Interviewer: What surface of the target does the binder cover?

Designer: The target is a bacterial BrnT family toxin. The binder, a nanobody, lies across strands bearing both hydrophobic and positively charged side chains, and reaches the neighbouring loops and a helix near the C-terminus. All structures and outcomes here are computed, so any verdict on binding is a prediction, not a measurement.

Interviewer: The target sequence is: MEFEWDESKRTTNIAKHGLDFLDVWEAFHNLLLVRKDTRKEYGEDRWQGIGMIEDQIVVVVFTVRSSDKVRIISLRKANKHERQGYERFRNEKENLKNPVEPNPEDERS

The starting nanobody, numbered sequentially along its chain, is: EVQLVESGGGLVQAGGSLRLSCVASGIDISDYALAWYRQPPGNERDWVATIVGSLTDYADSVKGRFTVSRDNAKNTLYLQMNSLEPEDTATYYCWDGDSNIWGQGTLVTVSS

Backbone model:
Amino acid sequence: MEFEWDESKRTTNIAKHGLDFLDVWEAFHNLLLVRKDTRKEYGEDRWQGIGMIEDQIVVVVFTVRSSDKVRIISLRKANKHERQGYERFRNEKENLKNPVEPNPEDERS
Amino acid sequence: EVQLVESGGGLVQAGGSLRLSCVASGIDISDYALAWYRQPPGNERDWVATIVGSLTDYADSVKGRFTVSRDNAKNTLYLQMNSLEPEDTATYYCWDGDSNIWGQGTLVTVSS
Repeated sequence: MEFEWDESKRTTNIAKHGLDFLDVWEAFHNLLLVRKDTRKEYGEDRWQGIGMIEDQIVVVVFTVRSSDKVRIISLRKANKHERQGYERFRNEKENLKNPVEPNPEDERS
Repeated sequence: EVQLVESGGGLVQAGGSLRLSCVASGIDISDYALAWYRQPPGNERDWVATIVGSLTDYADSVKGRFTVSRDNAKNTLYLQMNSLEPEDTATYYCWDGDSNIWGQGTLVTVSS
């Protein structure tokens, strides 16, 4: 997976949020809660996901350029609600050893 | 209500191929990240593949053999599995990473 960005946006992001796009690869190794951002018409599909860089839970906004290339738009610290959602989701994934799956559909006969 | 229903599993000889399907309802899959996981007998559920828009990513153990895709008109996620090995034997699950909803799973058994 390859990452690209606007260098002026990288500089602004460091100044605003203290986070460097150069570290974004780490967030993509543990990215969760990924959804399309439909709040505005952006002229291209934008995605938002929550991940972790070192010990910091972060929100990454990105676009998909190709099957293996992502453009980074912004990178910020997660707020309280986002952190709580990420932690809950992570705990559920860590308990996958003995999942209880959906109801069987077998009541037919 | 979000539901995911997997199908296409079965018994196949090593070197064979299968295509799994996951039909979604209650969400528009074009707006979310979707993934395939698998659980080998007696083991943890392992990540297999993820799709976000046109972006795809795969576990190292399946790269070059498995392909994730989707048909937005059918609201269906696919996993094409080629060159199957006995180690691919598992129950395969699709997963919606936004709602944390899993399907019931479909069993794939690869015989040597």

The first candidate carries L55Y. What does that leucine touch?

Designer: Binder L55, in CDR2, nestles against target M1, V64, D68 and V70. With tyrosine there, the candidate ranks lower than the start and has no reliable placement on the target. A large, polar-tipped ring may be a poor match for this mostly hydrophobic spot.

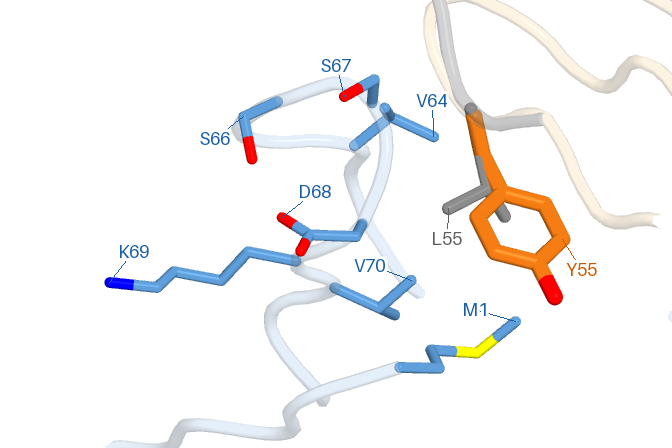
L55Y, laid onto the earlier pose near target M1, V64, D68 and V70, with the old side chain gray, the new one orange and target residues blue. These views use one predicted model apiece and draw its polar contacts as dashes; only those that persist from model to model count as bonds in the text.

Interviewer: What about S30R+G53V?

Designer: S30 in CDR1 grazes target K36 and W47, and G53 in CDR2 grazes W47. The pair ranks worse, and its pose is uncertain. Arginine could be repelled by K36, or valine could crowd the loop, but the effects cannot be separated.

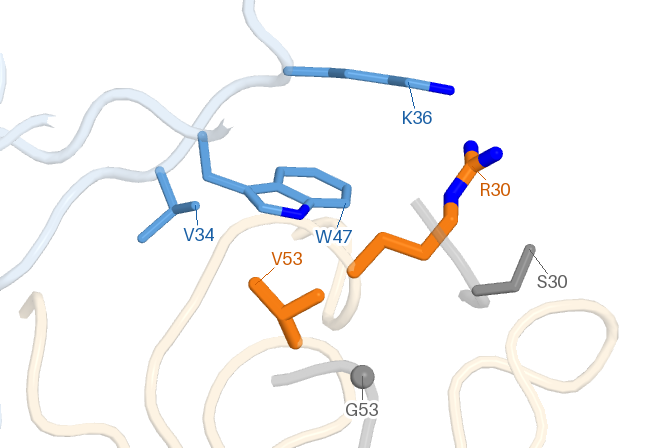
S30R+G53V with target V34, K36 and W47.

Interviewer: And G53N alone?

Designer: Again the glycine has only that light contact with target W47. This replacement is predicted to diminish binding, and no dependable pose emerges. Glycine allows backbone angles that other residues resist, so the CDR2 turn may rely on it.

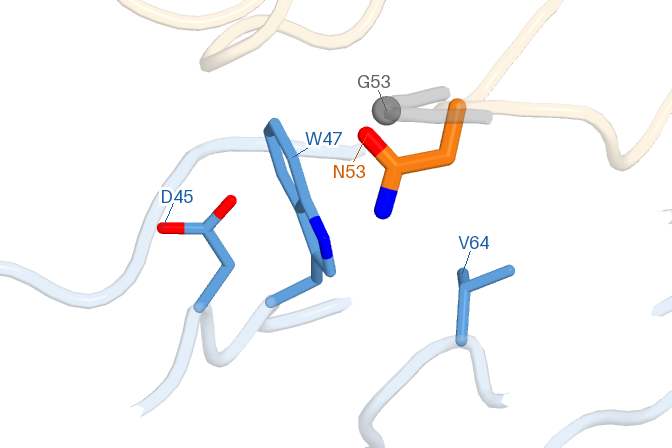
G53N with target D45, W47 and V64.

Interviewer: How does V52L+L55V fare?

Designer: In CDR2, V52 rests against the target's aromatic W47 and F62, while L55 occupies the patch around V64 and V70. The candidate ranks lower, without a trustworthy pose. Both positions stay hydrophobic, which suggests that shape matters too, though either replacement could be responsible.

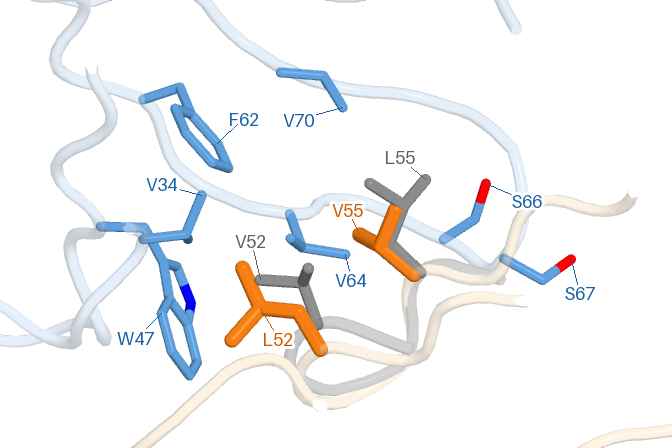
V52L+L55V, laid onto the earlier pose, with target W47, F62, V64 and V70.

Interviewer: What happens with Y32P?

Designer: Y32 in CDR1 leans on target R35. Proline ranks worse and leaves the placement unresolved. It removes the ring and constrains the backbone right beside binder D31, which hydrogen-bonds to the backbone of target K36. Either effect might unsettle the loop.

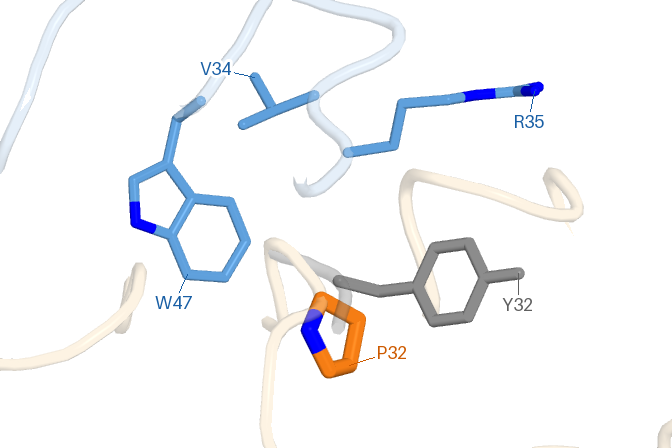
Y32P, laid onto the earlier pose, with target V34, R35 and W47.

Interviewer: Where does S54T act?

Designer: In CDR2, where S54 brushes target V64, S66 and S67. The candidate ranks lower and cannot be placed with confidence. Such faint contacts do not explain why an added methyl group matters.

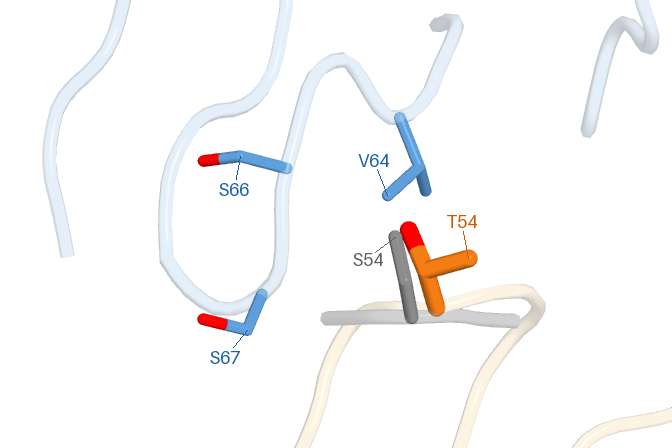
S54T with target V64, S66 and S67.

Interviewer: Next is D31H+L55F. What is there beforehand?

Designer: Binder D31 lies against target K36, forming a salt bridge as well as the backbone hydrogen bond, and L55 sits by M1, V64, D68 and V70. Together the replacements are predicted to diminish binding, with no convincing pose. Histidine gives up the negative charge and phenylalanine adds bulk, so there is a plausible cost at each site.

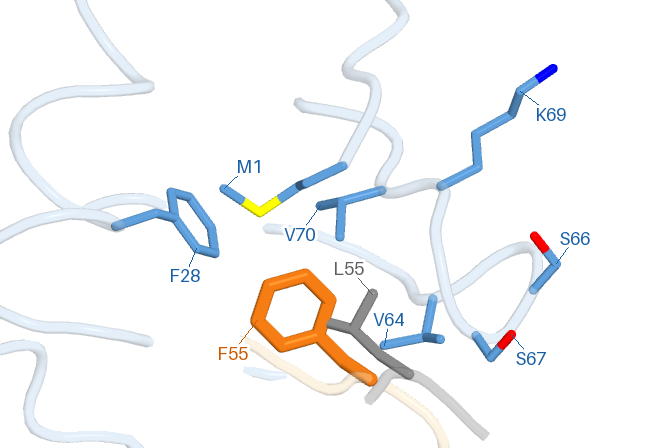
L55F with target M1, F28, V64 and V70.

Interviewer: What does D98W do?

Designer: D98 in CDR3 forms a salt bridge with target R35. The tryptophan candidate ranks higher and becomes the incumbent. The new ring spreads over target L33, V34, R35 and I50. Covering that largely hydrophobic surface probably gains more than the salt bridge provided, and arginine's flat, charged end is also a good partner for an aromatic ring.

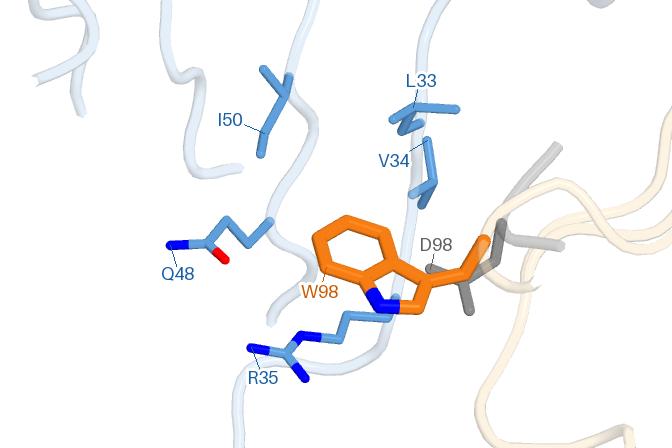
D98W with target L33, V34, R35, Q48 and I50.

Interviewer: With W98 carried forward, how about G53W?

Designer: This is the glycine that skims target W47. The candidate ranks far lower than the incumbent, and its pose is unreliable. Valine, asparagine and tryptophan all appear here in lower-ranked candidates, consistent with a turn that needs glycine's flexibility or has little room.

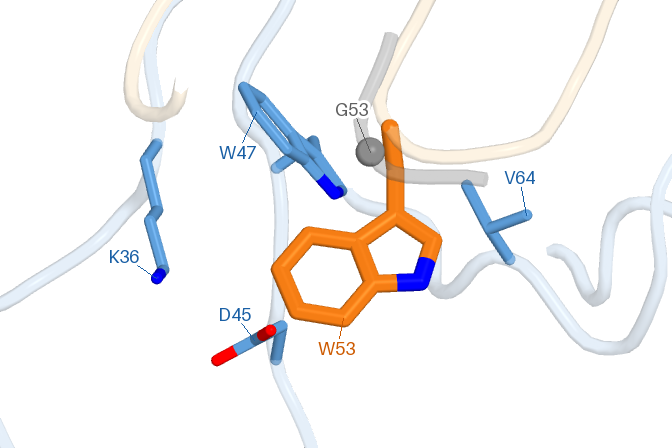
G53W with target K36, D45, W47 and V64.

Interviewer: And Y32W?

Designer: The binder's tyrosine lies along target R35. Tryptophan is predicted to diminish binding sharply, and no clear placement results. Since proline also ranks lower, the loop may depend on tyrosine's particular size and shape. Being aromatic is apparently not enough.

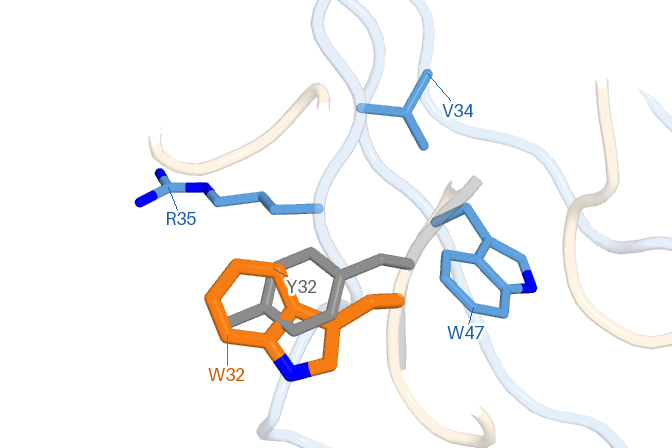
Y32W with target V34, R35 and W47.

Interviewer: What about its neighbour, with A33N?

Designer: A33 in CDR1 sets its methyl group against target V34. Asparagine ranks far worse, with the pose in doubt. A larger, polar group probably fits badly in that close hydrophobic contact.

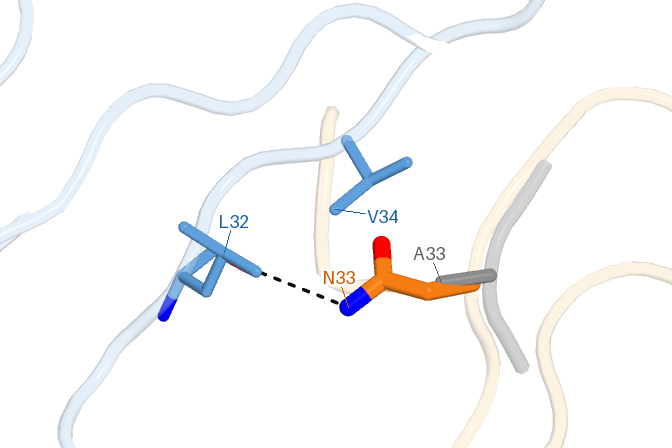
A33N with target L32 and V34.

Interviewer: Then comes A33V+D57N.

Designer: A33 meets target V34, and D57 in CDR2 touches target M1. This candidate also ranks far lower and lacks a credible pose. Valine is hydrophobic, so if position 33 is the cause, size is the likelier problem. The accompanying D57N leaves that open.

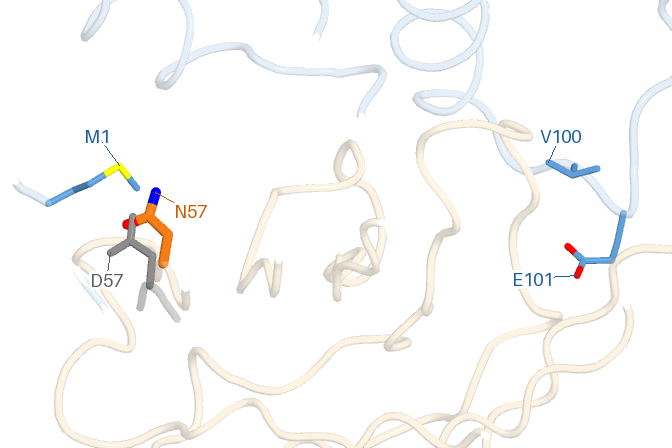
D57N with target M1, V100 and E101.

Interviewer: How does L55F+D57S compare?

Designer: Both original residues contact target M1, and L55 also reaches V64, D68 and V70. The pair ranks far worse, again without a settled pose. Phenylalanine is never tested alone, but every candidate that replaces L55 ranks lower, whether the side chain grows or shrinks. I infer that leucine fits this patch closely.

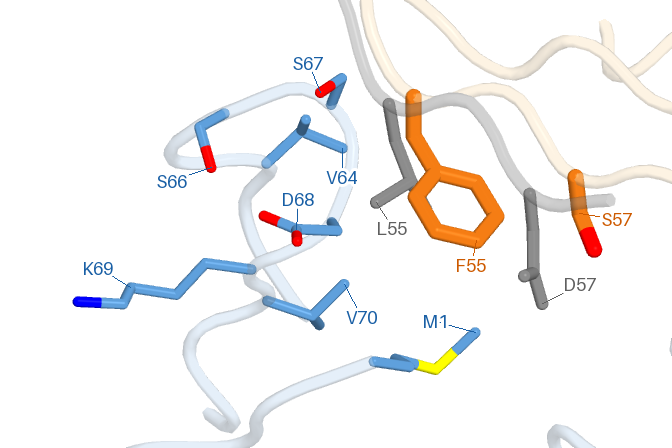
L55F+D57S with target M1, V64, D68 and V70.

Interviewer: What about V52I+G97S?

Designer: V52 contacts target W47 and F62, while G97 in CDR3 only skims target L32, L33 and V34. The combination is predicted to boost binding, making it the new incumbent. I52 keeps both aromatic contacts and also reaches V34, and S97 hydrogen-bonds to the V34 backbone. Isoleucine retains valine's branching next to the backbone, which the earlier leucine lacks, so it may extend the fit without disturbing it. Neither replacement can be credited alone.

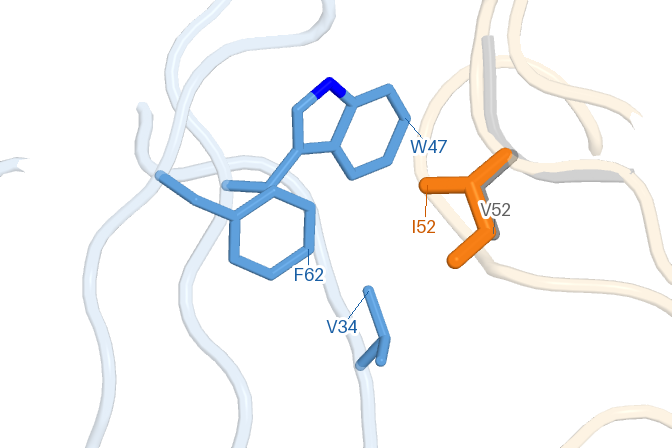
V52I with target V34, W47 and F62.

Interviewer: On that background, what does T56E+W95I give?

Designer: T56 in CDR2 makes a backbone-to-backbone hydrogen bond with target S67, and W95 in CDR3 touches target L31 and F89. The candidate ranks about level with the incumbent, which stays. E56 preserves the backbone bond, and I95 keeps F89 but loses L31. Elsewhere, binder Y37 gains contact with target K93, and binder S97 and W102 with F89, while S97 loses its bond to V34. The gains and losses may simply cancel.

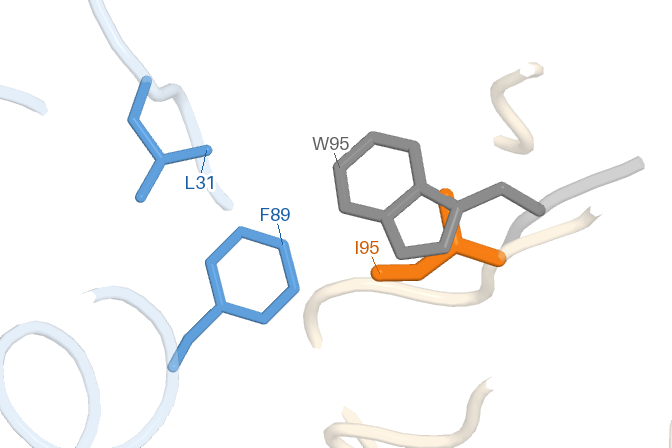
W95I with target L31 and F89.

Interviewer: And D57R+S99N?

Designer: D57 touches target M1, whereas S99 in CDR3 has no persistent contact. This pair ranks better and takes over as incumbent. R57 retains M1 and forms a salt bridge with target D68, while N99 still has no lasting partner. Reversing a negative charge near an acidic residue is an attractive explanation, although an indirect contribution from N99 remains possible.

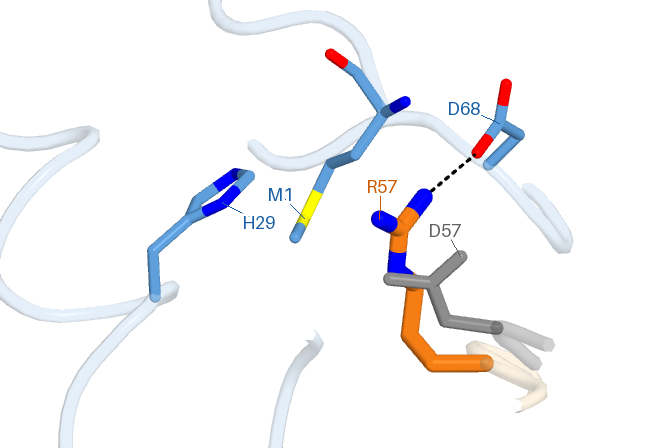
D57R with target M1, H29 and D68.

Interviewer: What happens with W95V?

Designer: The incumbent still has W95 against target L31 and F89. Valine ranks higher and is kept. It holds F89, gives up L31, and the pose shifts. Framework Y37 now meets target F89, and framework E44 meets target E94, despite their like charges. CDR1 loses the hydrogen bonds from S30 and D31 to the target's K36, along with the contact between Y32 and target R35.

A smaller residue may let the framework settle against the target helix. The isoleucine candidate also gains helix contacts, yet only ties, so a subtle difference in size, or its different accompanying residues, may matter.

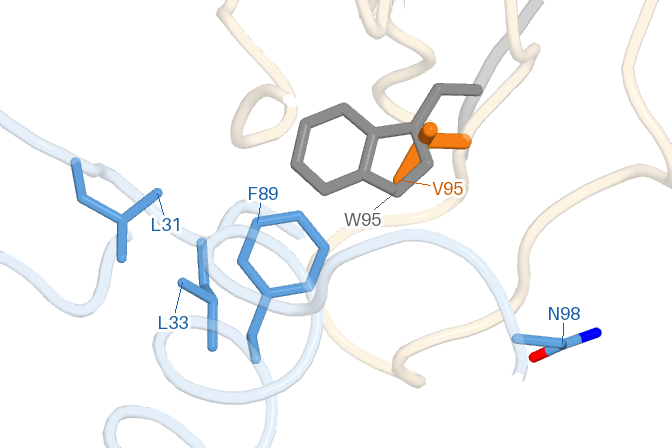
W95V with target L31, L33, F89 and N98.

Interviewer: Which design is best overall?

Designer: The one carrying V52I+D57R+W95V+G97S+D98W+S99N. It ranks far better than the start, and its predicted interface is confident. Its sequence is: EVQLVESGGGLVQAGGSLRLSCVASGIDISDYALAWYRQPPGNERDWVATIIGSLTRYADSVKGRFTVSRDNAKNTLYLQMNSLEPEDTATYYCVDSWNNIWGQGTLVTVSS

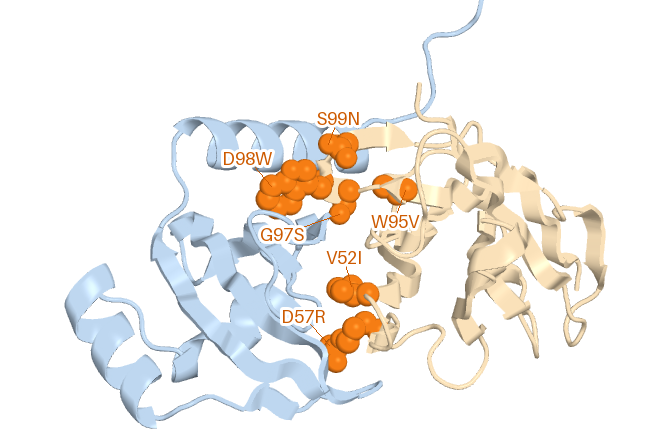
The final complex, with the target pale blue, the binder pale orange and side chains that differ from the start as orange spheres.

Interviewer: So what does this target want from a binder?

Designer: The predictions favor well-fitted hydrophobic coverage of the strands. That means a broad aromatic at binder position 98 over target L33, V34, R35 and I50, isoleucine at 52 against V34, W47 and F62, and leucine at 55 by M1, V64 and V70. Position 33 appears to need a small side chain.

Polar contacts surround that core: binder D31 pairs with target K36, S97 bonds to the V34 backbone, and the backbone at 56 bonds to S67. Arginine at 57 is favored in combination with N99, though its salt bridge to D68 is not among the final pose's contacts.

At the target helix, the predictions favor a compact valine at 95. Binder Y37, V95, S97, N100 and W102 gather around target F89, while framework R45 forms a salt bridge with E92 and backbone bonds with K93.

They argue against replacing G53, S54 or L55, putting proline or tryptophan at 32, and placing a larger polar group at 33. On this surface, extra bulk is predicted to help where there seems to be open hydrophobic area to cover, and to hurt where the loops probably already fit closely.